A lysine projecting from a helix of RaiA, the ribosome-associated translation inhibitor from Actinomycetota, sat in the middle of this site, where the starting minibinder met it with a tyrosine and an aspartate. To one side the binder paired with an exposed strand of the target, and to the other it lay against the target's C-terminal stretch.

The target sequence was MEIVIHGRHADIKVDFKDHVIKQSTRLEKFGVKIALLDVEVTHRENKRQKKVEFQIDLTAKGAGTNLRSQAEGSDMNSCLDHAVKRLEEQLRRTADRRRFHRHREDSVLSAADVSKLKEI

The 74-residue binder started as NNNYLGYVRYTLSDIVRVMRNYLRMYVEEKRRNGSLSEENREDLEYLYYFYRLLKKEGYEGLEEVEELFRILLQ

Co-folded model of the target and the binder:
């Protein structure tokens, strides 16, 4: 999977870029092939009382997949987290329709691995 | 007042590098505080899944990532 990040009127700092990459790993667990994750960040000037400072659009493309999510908010990292969660739900539903999601997940992690992770 | 367009592309090797950097931070946090925050522990679960997926697919160069997970899971 490759990741592309664009900004429109937005100063995209290294910390945000690293956060995008960390959160994108959540999308890999569904067994749905993603070749490109496109992240567009828009900072909108508020003409009135609008407190929405950022909009994040995610597009996941690859192998017959074209899924999109969007979130808005005053904090760029929080917007990304919300948009990623929404994209996860779409991927989960796609994987369930393809029937291989459950088998793939089981073959990657053992019950012992899961128990260890929950203890730390 | 024209649109500003910043453009950055990350490959799989870039993603592994960023994961390694987060794992280093988590090891330091655990040493300093005795535990991870709940948010960082949750993120660690997703990173571990991703690491196991890469190993299963034959990705090479995960030696430091493996060591960091060993430390975190003790």
């Amino acid at each position: 999977m490759e990741i592309v990040i664009h900004g429109r009127h937005a100063d995209i700092k290294v910390d945000f870029k690293d956060h995008v990459i960390k959160q994108s790993t959540r999308l890999e667990k569904f067994g749905v092939k993603i070749a490109l994750l496109d992240v567009e960040v828009t900072h909108r000037e508020n003409k009135r009382q609008k407190k929405v400072e950022f909009q994040i659009d995610l597009t996941a493309k690859g192998a017959g997949t074209n899924l999109r999510s969007q979130a808005e908010g005053s904090d760029m990292n929080s917007c990304l987290d919300h948009a990623v969660k929404r994209l996860e739900e779409q991927l989960r539903r796609t994987a369930d329709r393809r029937r291989f999601h459950r088998h793939r997940e089981d073959s990657v992690l053992s019950a012992a691995d899961v128990s260890k992770l929950k203890e730390i | 007042n024209n649109n500003y367009l910043g453009y950055v592309r990350y490959t799989l090797s870039d993603i592994v590098r960023v994961m390694r950097n987060y794992l280093r931070m988590y090891v330091e946090e655990k040493r300093r505080n005795g535990s991870l925050s709940e948010e960082n522990r949750e993120d660690l679960e997703y990173l571990y899944y991703f690491y196991r997926l890469l190993k299963k697919e034959g990705y090479e160069g995960l030696e430091e990532v493996e060591e960091l997970f060993r430390i975190l899971l003790q």

All structures here were computed, and calculation rather than measurement decided whether a change strengthened, weakened or preserved binding. Every change was made in the binder, on the running best.

The first round combined R9F and E45F. On the binder's strand, R9 formed a salt bridge with target E2 and lay against V4, while E45, in helix 2, touched target L117. The calculation strongly disfavored the pair, and no reliable complex emerged. Phenylalanine cannot pair with a carboxylate, so the lost bridge may have contributed.

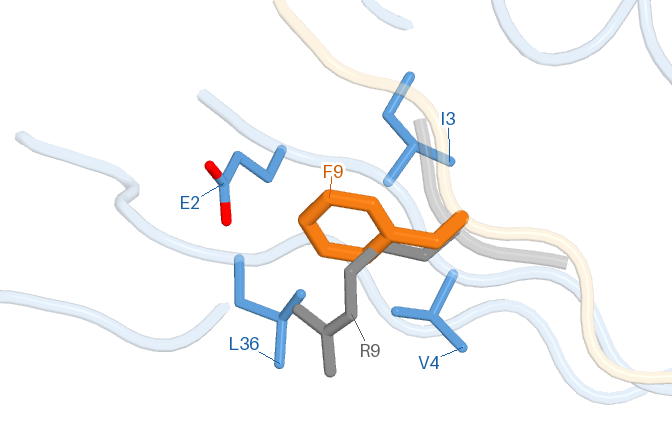
Binder change R9F beside target E2, I3, V4 and L36, with the old side chain gray, the new one orange and the target's residues blue. Dashes in these pictures mark polar contacts in a single prediction; the description keeps to bonds found in a majority of the models.

Next came V8D, Y22F and L53T. V8 hydrogen-bonded through its backbone to target I5 and touched K17. The binder's Y22, in helix 1, rested on target D18 and K22 and bonded to the H19 backbone, and L53 grazed target E28 and V108. The trio was predicted to be severely damaging. With no trustworthy pose to inspect, the cause could not be traced to any one change.

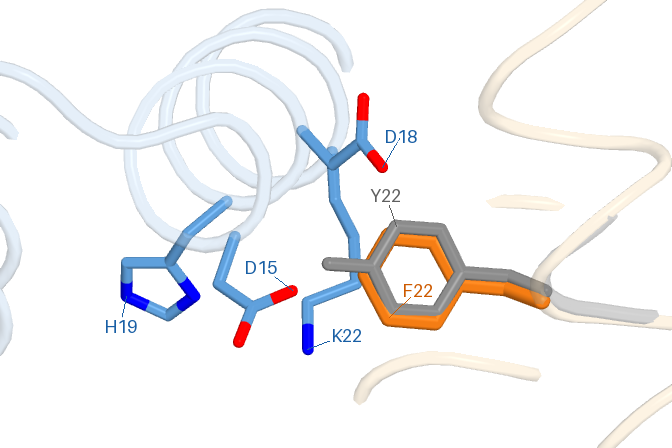
Binder change Y22F, laid onto the earlier design's pose, with target D15, D18, H19 and K22.

Round three tried N2R and Y10F. N2 only brushed target H9, whereas Y10 paired with the backbone of target I3 and nestled among I3, I5, K17 and I21. This variant underperformed in silico. F10 kept all those contacts and R2 found no lasting partner, so the contacts left the decline unexplained.

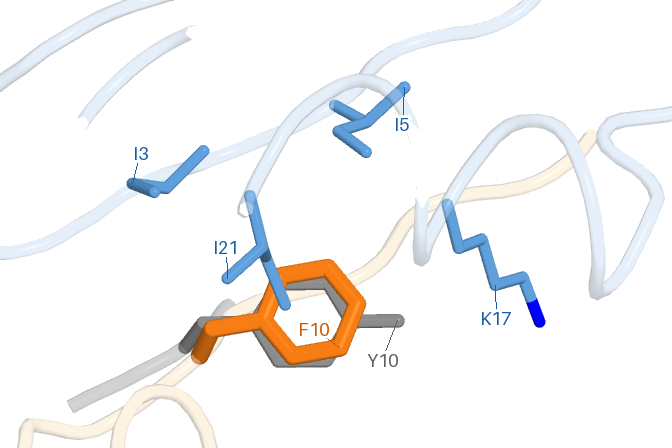
Binder change Y10F among target I3, I5, K17 and I21.

Y7V, R41M and E45D followed. Y7, in the loop before the strand, leaned on target V4, and in helix 2 R41 and E45 touched target I120 and L117, respectively. The set was disfavored by the calculation. V7 moved to target H6, while M41 and D45 lost touch, and binder L44 and Y48 also shed contacts. The hold on the target's C-terminal stretch appeared to have loosened.

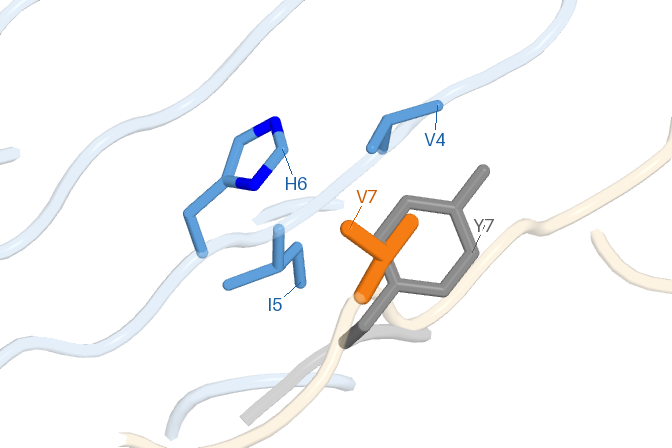
Binder change Y7V near target V4, I5 and H6.

Round five made only R41A, shortening the side chain that reached target I120. It was predicted to be damaging. Alanine made no steady contact, binder Y48 lost its packing on L109 and its hydrogen bond to D113, and Y49 lost target E105. The long arginine probably helped hold that whole stretch against helix 2.

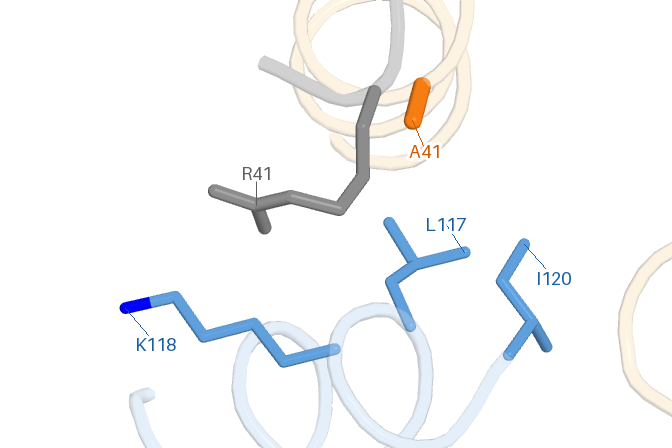
Binder change R41A with target L117, K118 and I120.

The sixth round brought Y4T, K56L and L72W. Y4 made a backbone hydrogen bond with target H9, K56 bonded to target S107, and L72, in helix 3, just reached target I120. The variant underperformed badly in silico and could not be placed with confidence. Losing the lysine's polar tip or accommodating a bulky tryptophan might each have been costly.

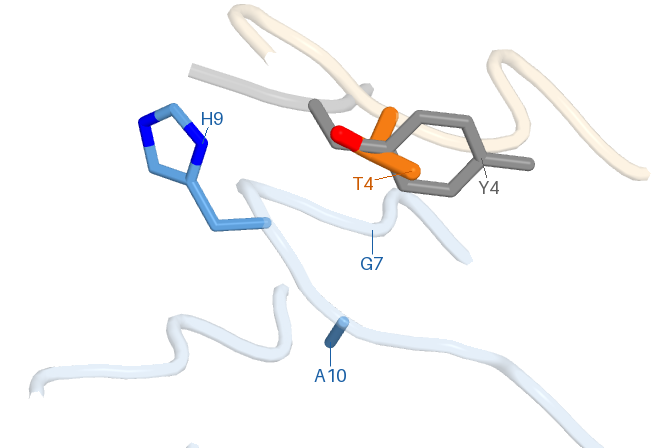
Binder change Y4T beside target G7, H9 and A10.

E42K and Y48M were then tested in helix 2. E42 lay at the fringe of target R26, and Y48 covered target L109, D113 and L117, with a hydrogen bond to D113. The calculation disfavored them. Neither new residue held a contact, and binder R41 and L44 came away from I120. Methionine may have been a poor substitute for a broad ring, and a lysine near R26 risked repulsion.

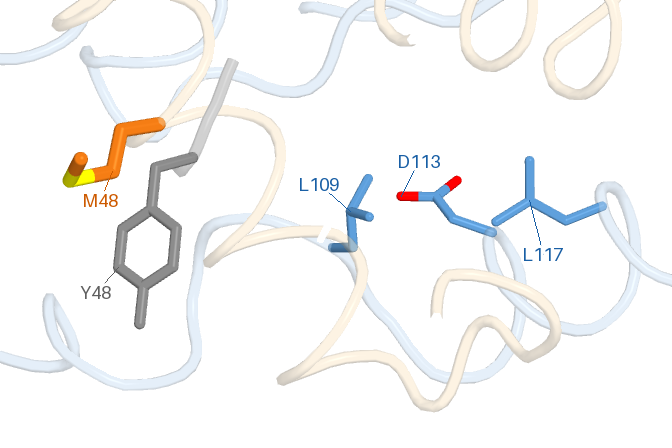
Binder change Y48M with target L109, D113 and L117.

Round eight was the single change L47F, at a helix 2 leucine resting on target T25. It was predicted to be advantageous and became the running best. The ring touched both T25 and K22, and the neighboring binder Y46 gained packing on T25 and a hydrogen bond to K29. Phenylalanine apparently bridged a turn of the target helix, using the lysine's hydrocarbon stem as a nonpolar surface.

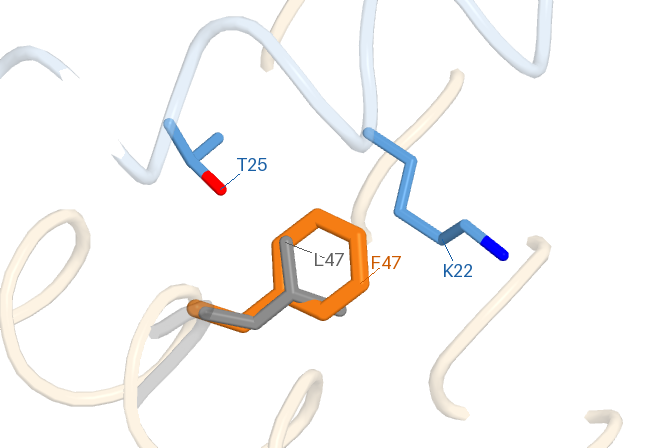
Binder change L47F against target K22 and T25.

T11Y, F47K and E57Y came next. T11 and E57 had only glancing contacts, with target E2 and K33, respectively, while F47 spanned K22 and T25. The combination was heavily disfavored by the calculation, with no dependable pose. Putting a positive charge beside the target's K22 was a plausible cause, though it was not tested alone.

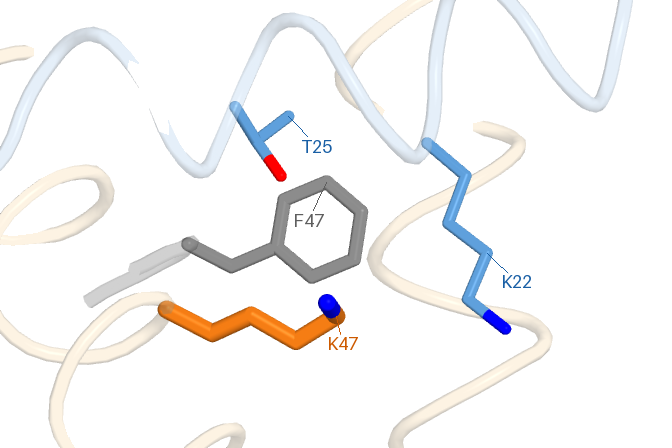
Binder change F47K near target K22 and T25.

Round ten paired V8I with Y26R. V8 still bonded to target I5 and touched K17, and the binder's Y26 skimmed target K22. In silico, this design fell far short of the running best, and its placement was uncertain. The arginine may have been unwelcome near K22, but a contribution from the larger isoleucine could not be excluded.

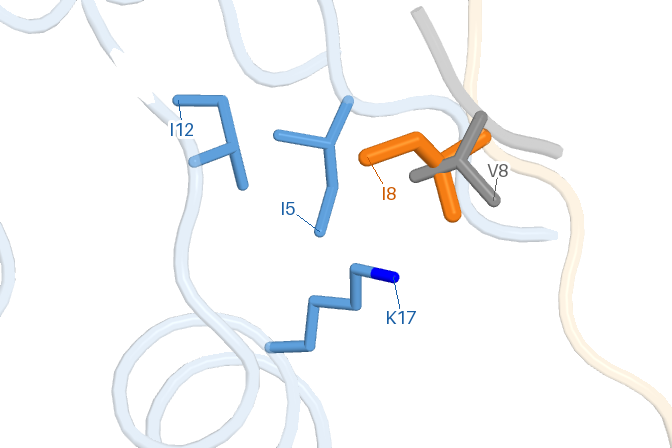
Binder change V8I with target I5, I12 and K17.

Y4A and V8G trimmed two side chains. In the running best, Y4 lay across target H6, G7 and R8 and hydrogen-bonded to R8, while V8 had its I5 and K17 contacts. The pair was predicted to be tolerated, with no clear gain, and was not kept. A4 touched only G7, and G8 lost K17 but retained the backbone bond to I5. Main-chain pairing seemed to matter more here than either original side chain.

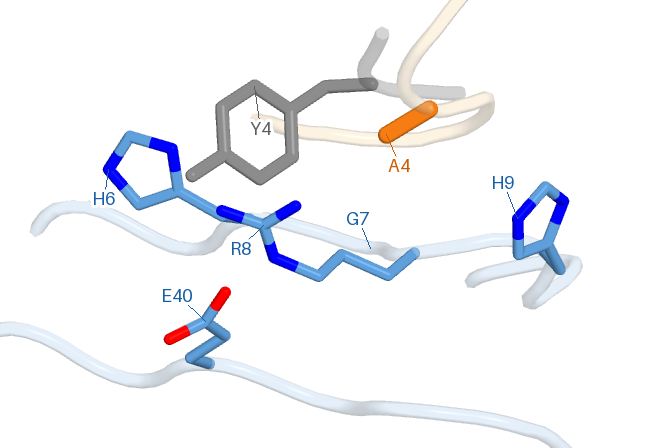
Binder change Y4A near target H6, G7, R8, H9 and E40.

The twelfth round combined Y26E, Y46S and R52F. Y26 skimmed target K22, and Y46 lay along target T25, R26 and K29, bonding to K29. R52 touched target V108, bonded to its backbone and formed a salt bridge with D113. The calculation disfavored this set by a wide margin. E26 found no partner, S46 no longer reached K29, F52 only grazed V108, and helix 1 lost contacts with target D18. New salt bridges from binder E42 to R26 and E57 to K33 evidently did not compensate.

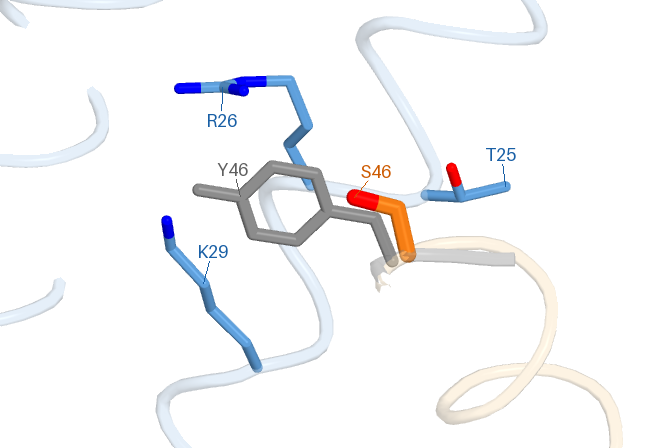
Binder change Y46S with target T25, R26 and K29.

V8D then returned, this time with E66K. Valine offered target K17 only a nonpolar contact beside its backbone bond to I5, and E66, in helix 3, had no steady partner. The variant outperformed the running best in silico, and both changes were carried forward. D8 kept the valine's contacts and added a salt bridge to K17, while K66 stayed clear of the target. That bridge was the likeliest source of the gain, although the two changes were not separated. The second round's result was thus probably not due to the aspartate alone.

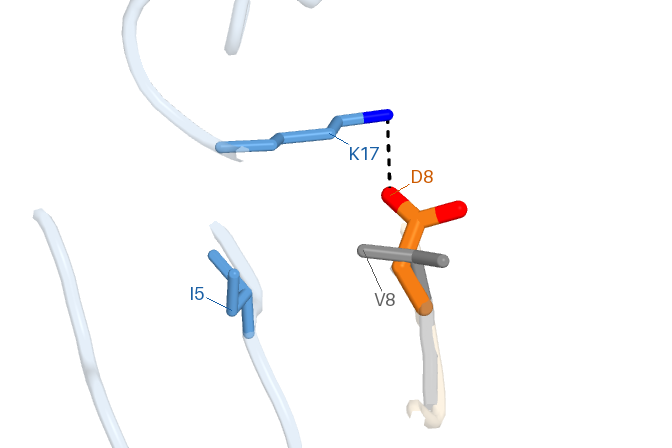
Binder change V8D beside target I5 and K17.

Round fourteen tested Y22F by itself. The binder's tyrosine rested on target D18 and K22 and hydrogen-bonded to the D18 backbone. Removing its hydroxyl was predicted to be damaging. Phenylalanine preserved the packing but not the bond, suggesting that the hydroxyl helped anchor helix 1.

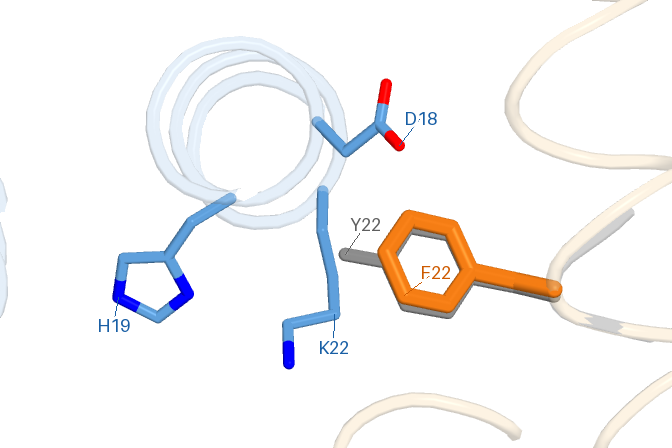
Binder change Y22F with target D18, H19 and K22.

D8G and Y49D followed. D8 bonded to target I5 and bridged to K17, and Y49, in helix 2, sat among target E28, K29, V108 and L109. The variant underperformed by a large margin in silico. G8 kept only the backbone bond, D49 made no lasting contact, and binder Y22 lost its bond to D18. Since glycine had been accepted earlier in place of valine, suspicion fell mostly on exchanging the Y49 ring for an acid near E28, though the lost salt bridge may have added to the cost.

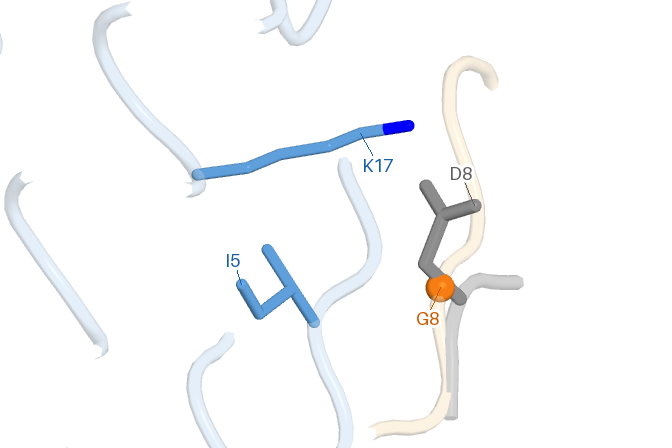
Binder change D8G near target I5 and K17.

Round sixteen introduced Y48F, K56R and L73Y. By now Y48 touched only target L117, K56 brushed target E105, and L73, in helix 3, rested on target L117 and I120. The trio was favored by the calculation and became the running best. F48 met K116, E119 and I120, Y73 covered D113, K116 and L117, and R56 had no steady contact. Binder R41 gained a salt bridge to D113, and E45 gained one to K116 along with packing on L109. The target's C-terminal stretch seemed to have resettled against the two rings, but no single change could be credited.

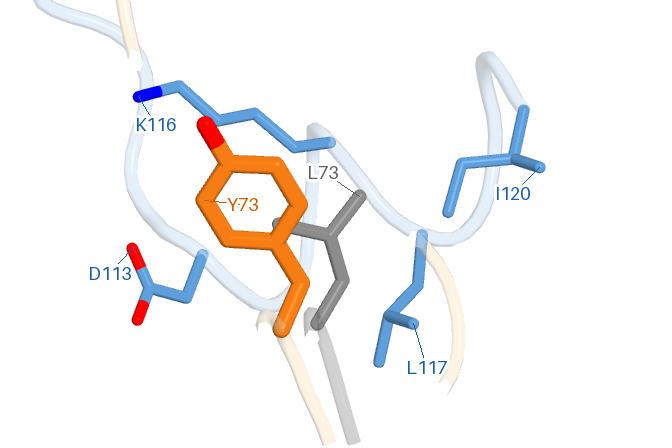
Binder change L73Y with target D113, K116, L117 and I120.

F47M was then made alone, replacing the ring that spanned target K22 and T25. It was predicted to be highly damaging. Methionine kept K22 but lost T25, binder Y22 lost its bonds to the D18 and H19 backbones, and Y46 lost target L109. Leucine and methionine had each reached just one of the two residues, so the ring's breadth and rigidity probably mattered beyond hydrophobicity alone.

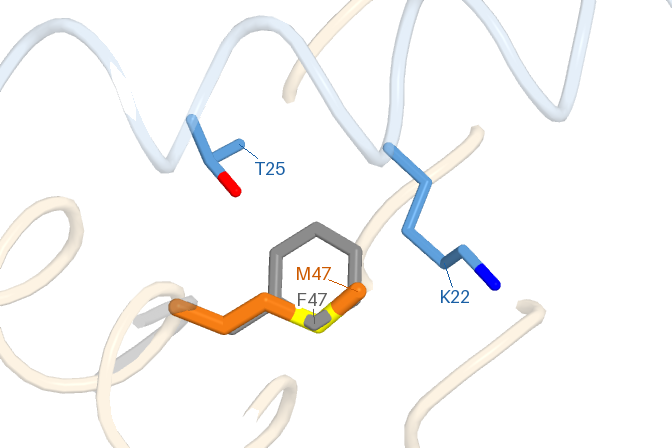
Binder change F47M against target K22 and T25.

Round eighteen combined L12I, E45L and K66P. L12 grazed target M1, E45 touched target L109 and formed a salt bridge with K116, and K66 had come to rest on target I120. The calculation disfavored the set. I12 behaved like the leucine, L45 shifted to L117 without the bridge, P66 lost contact, and binder R41 lost its bridge to D113. The missing charge pairs, or a proline distorting helix 3, could have been responsible.

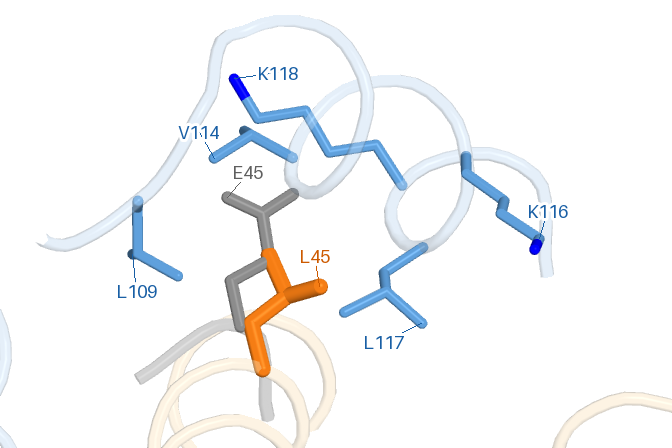
Binder change E45L near target L109, V114, K116, L117 and K118.

The best design overall came from round sixteen and carried V8D, L47F, Y48F, K56R, E66K and L73Y. It far outperformed the start in silico, with a confidently predicted interface.

Its sequence was NNNYLGYDRYTLSDIVRVMRNYLRMYVEEKRRNGSLSEENREDLEYFFYFYRLLKREGYEGLEEVKELFRILYQ

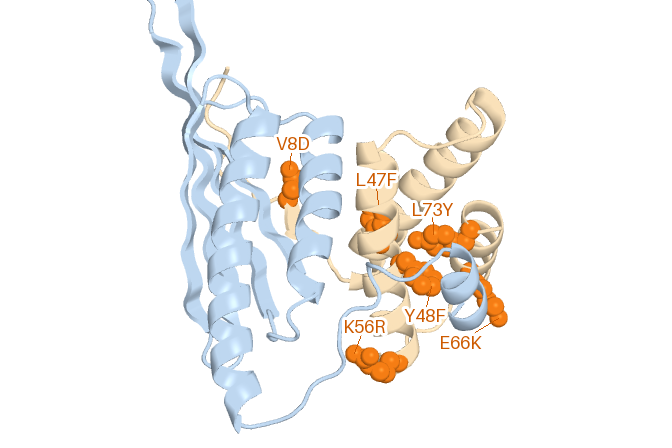
The whole final complex, with the target pale blue, the binder pale orange and side chains that differ from the start as orange spheres.

Taken together, the predictions favored a binder that engaged three regions. At the target's exposed strand, they favored backbone pairing from binder positions 8 and 10 to I5 and I3, with an acid at 8 facing K17 and an arginine at 9 facing E2. Binder Y10, I15 and V18 supplied nonpolar cover around target I21.

Along the target's helix, the clearest preferences, each isolated by a single change, were phenylalanine at binder position 47 across K22 and T25, and tyrosine at 22 to bond with the backbone. The rings of binder Y46, Y49 and F50 extended this surface toward target E28 and K29, while the acids E42 and D43 met R26 and K22.

At the target's C-terminal stretch, the predictions favored keeping binder R41 and, on the evidence of grouped changes, rings at 48 and 73, with E45 and R52 paired to target K116 and E119. They argued against shortening R41, removing the Y22 hydroxyl or putting a flexible chain at 47. Less certainly, they also disfavored small polar residues at binder positions 46 and 49, and added positive charge near the target's K22 and R26.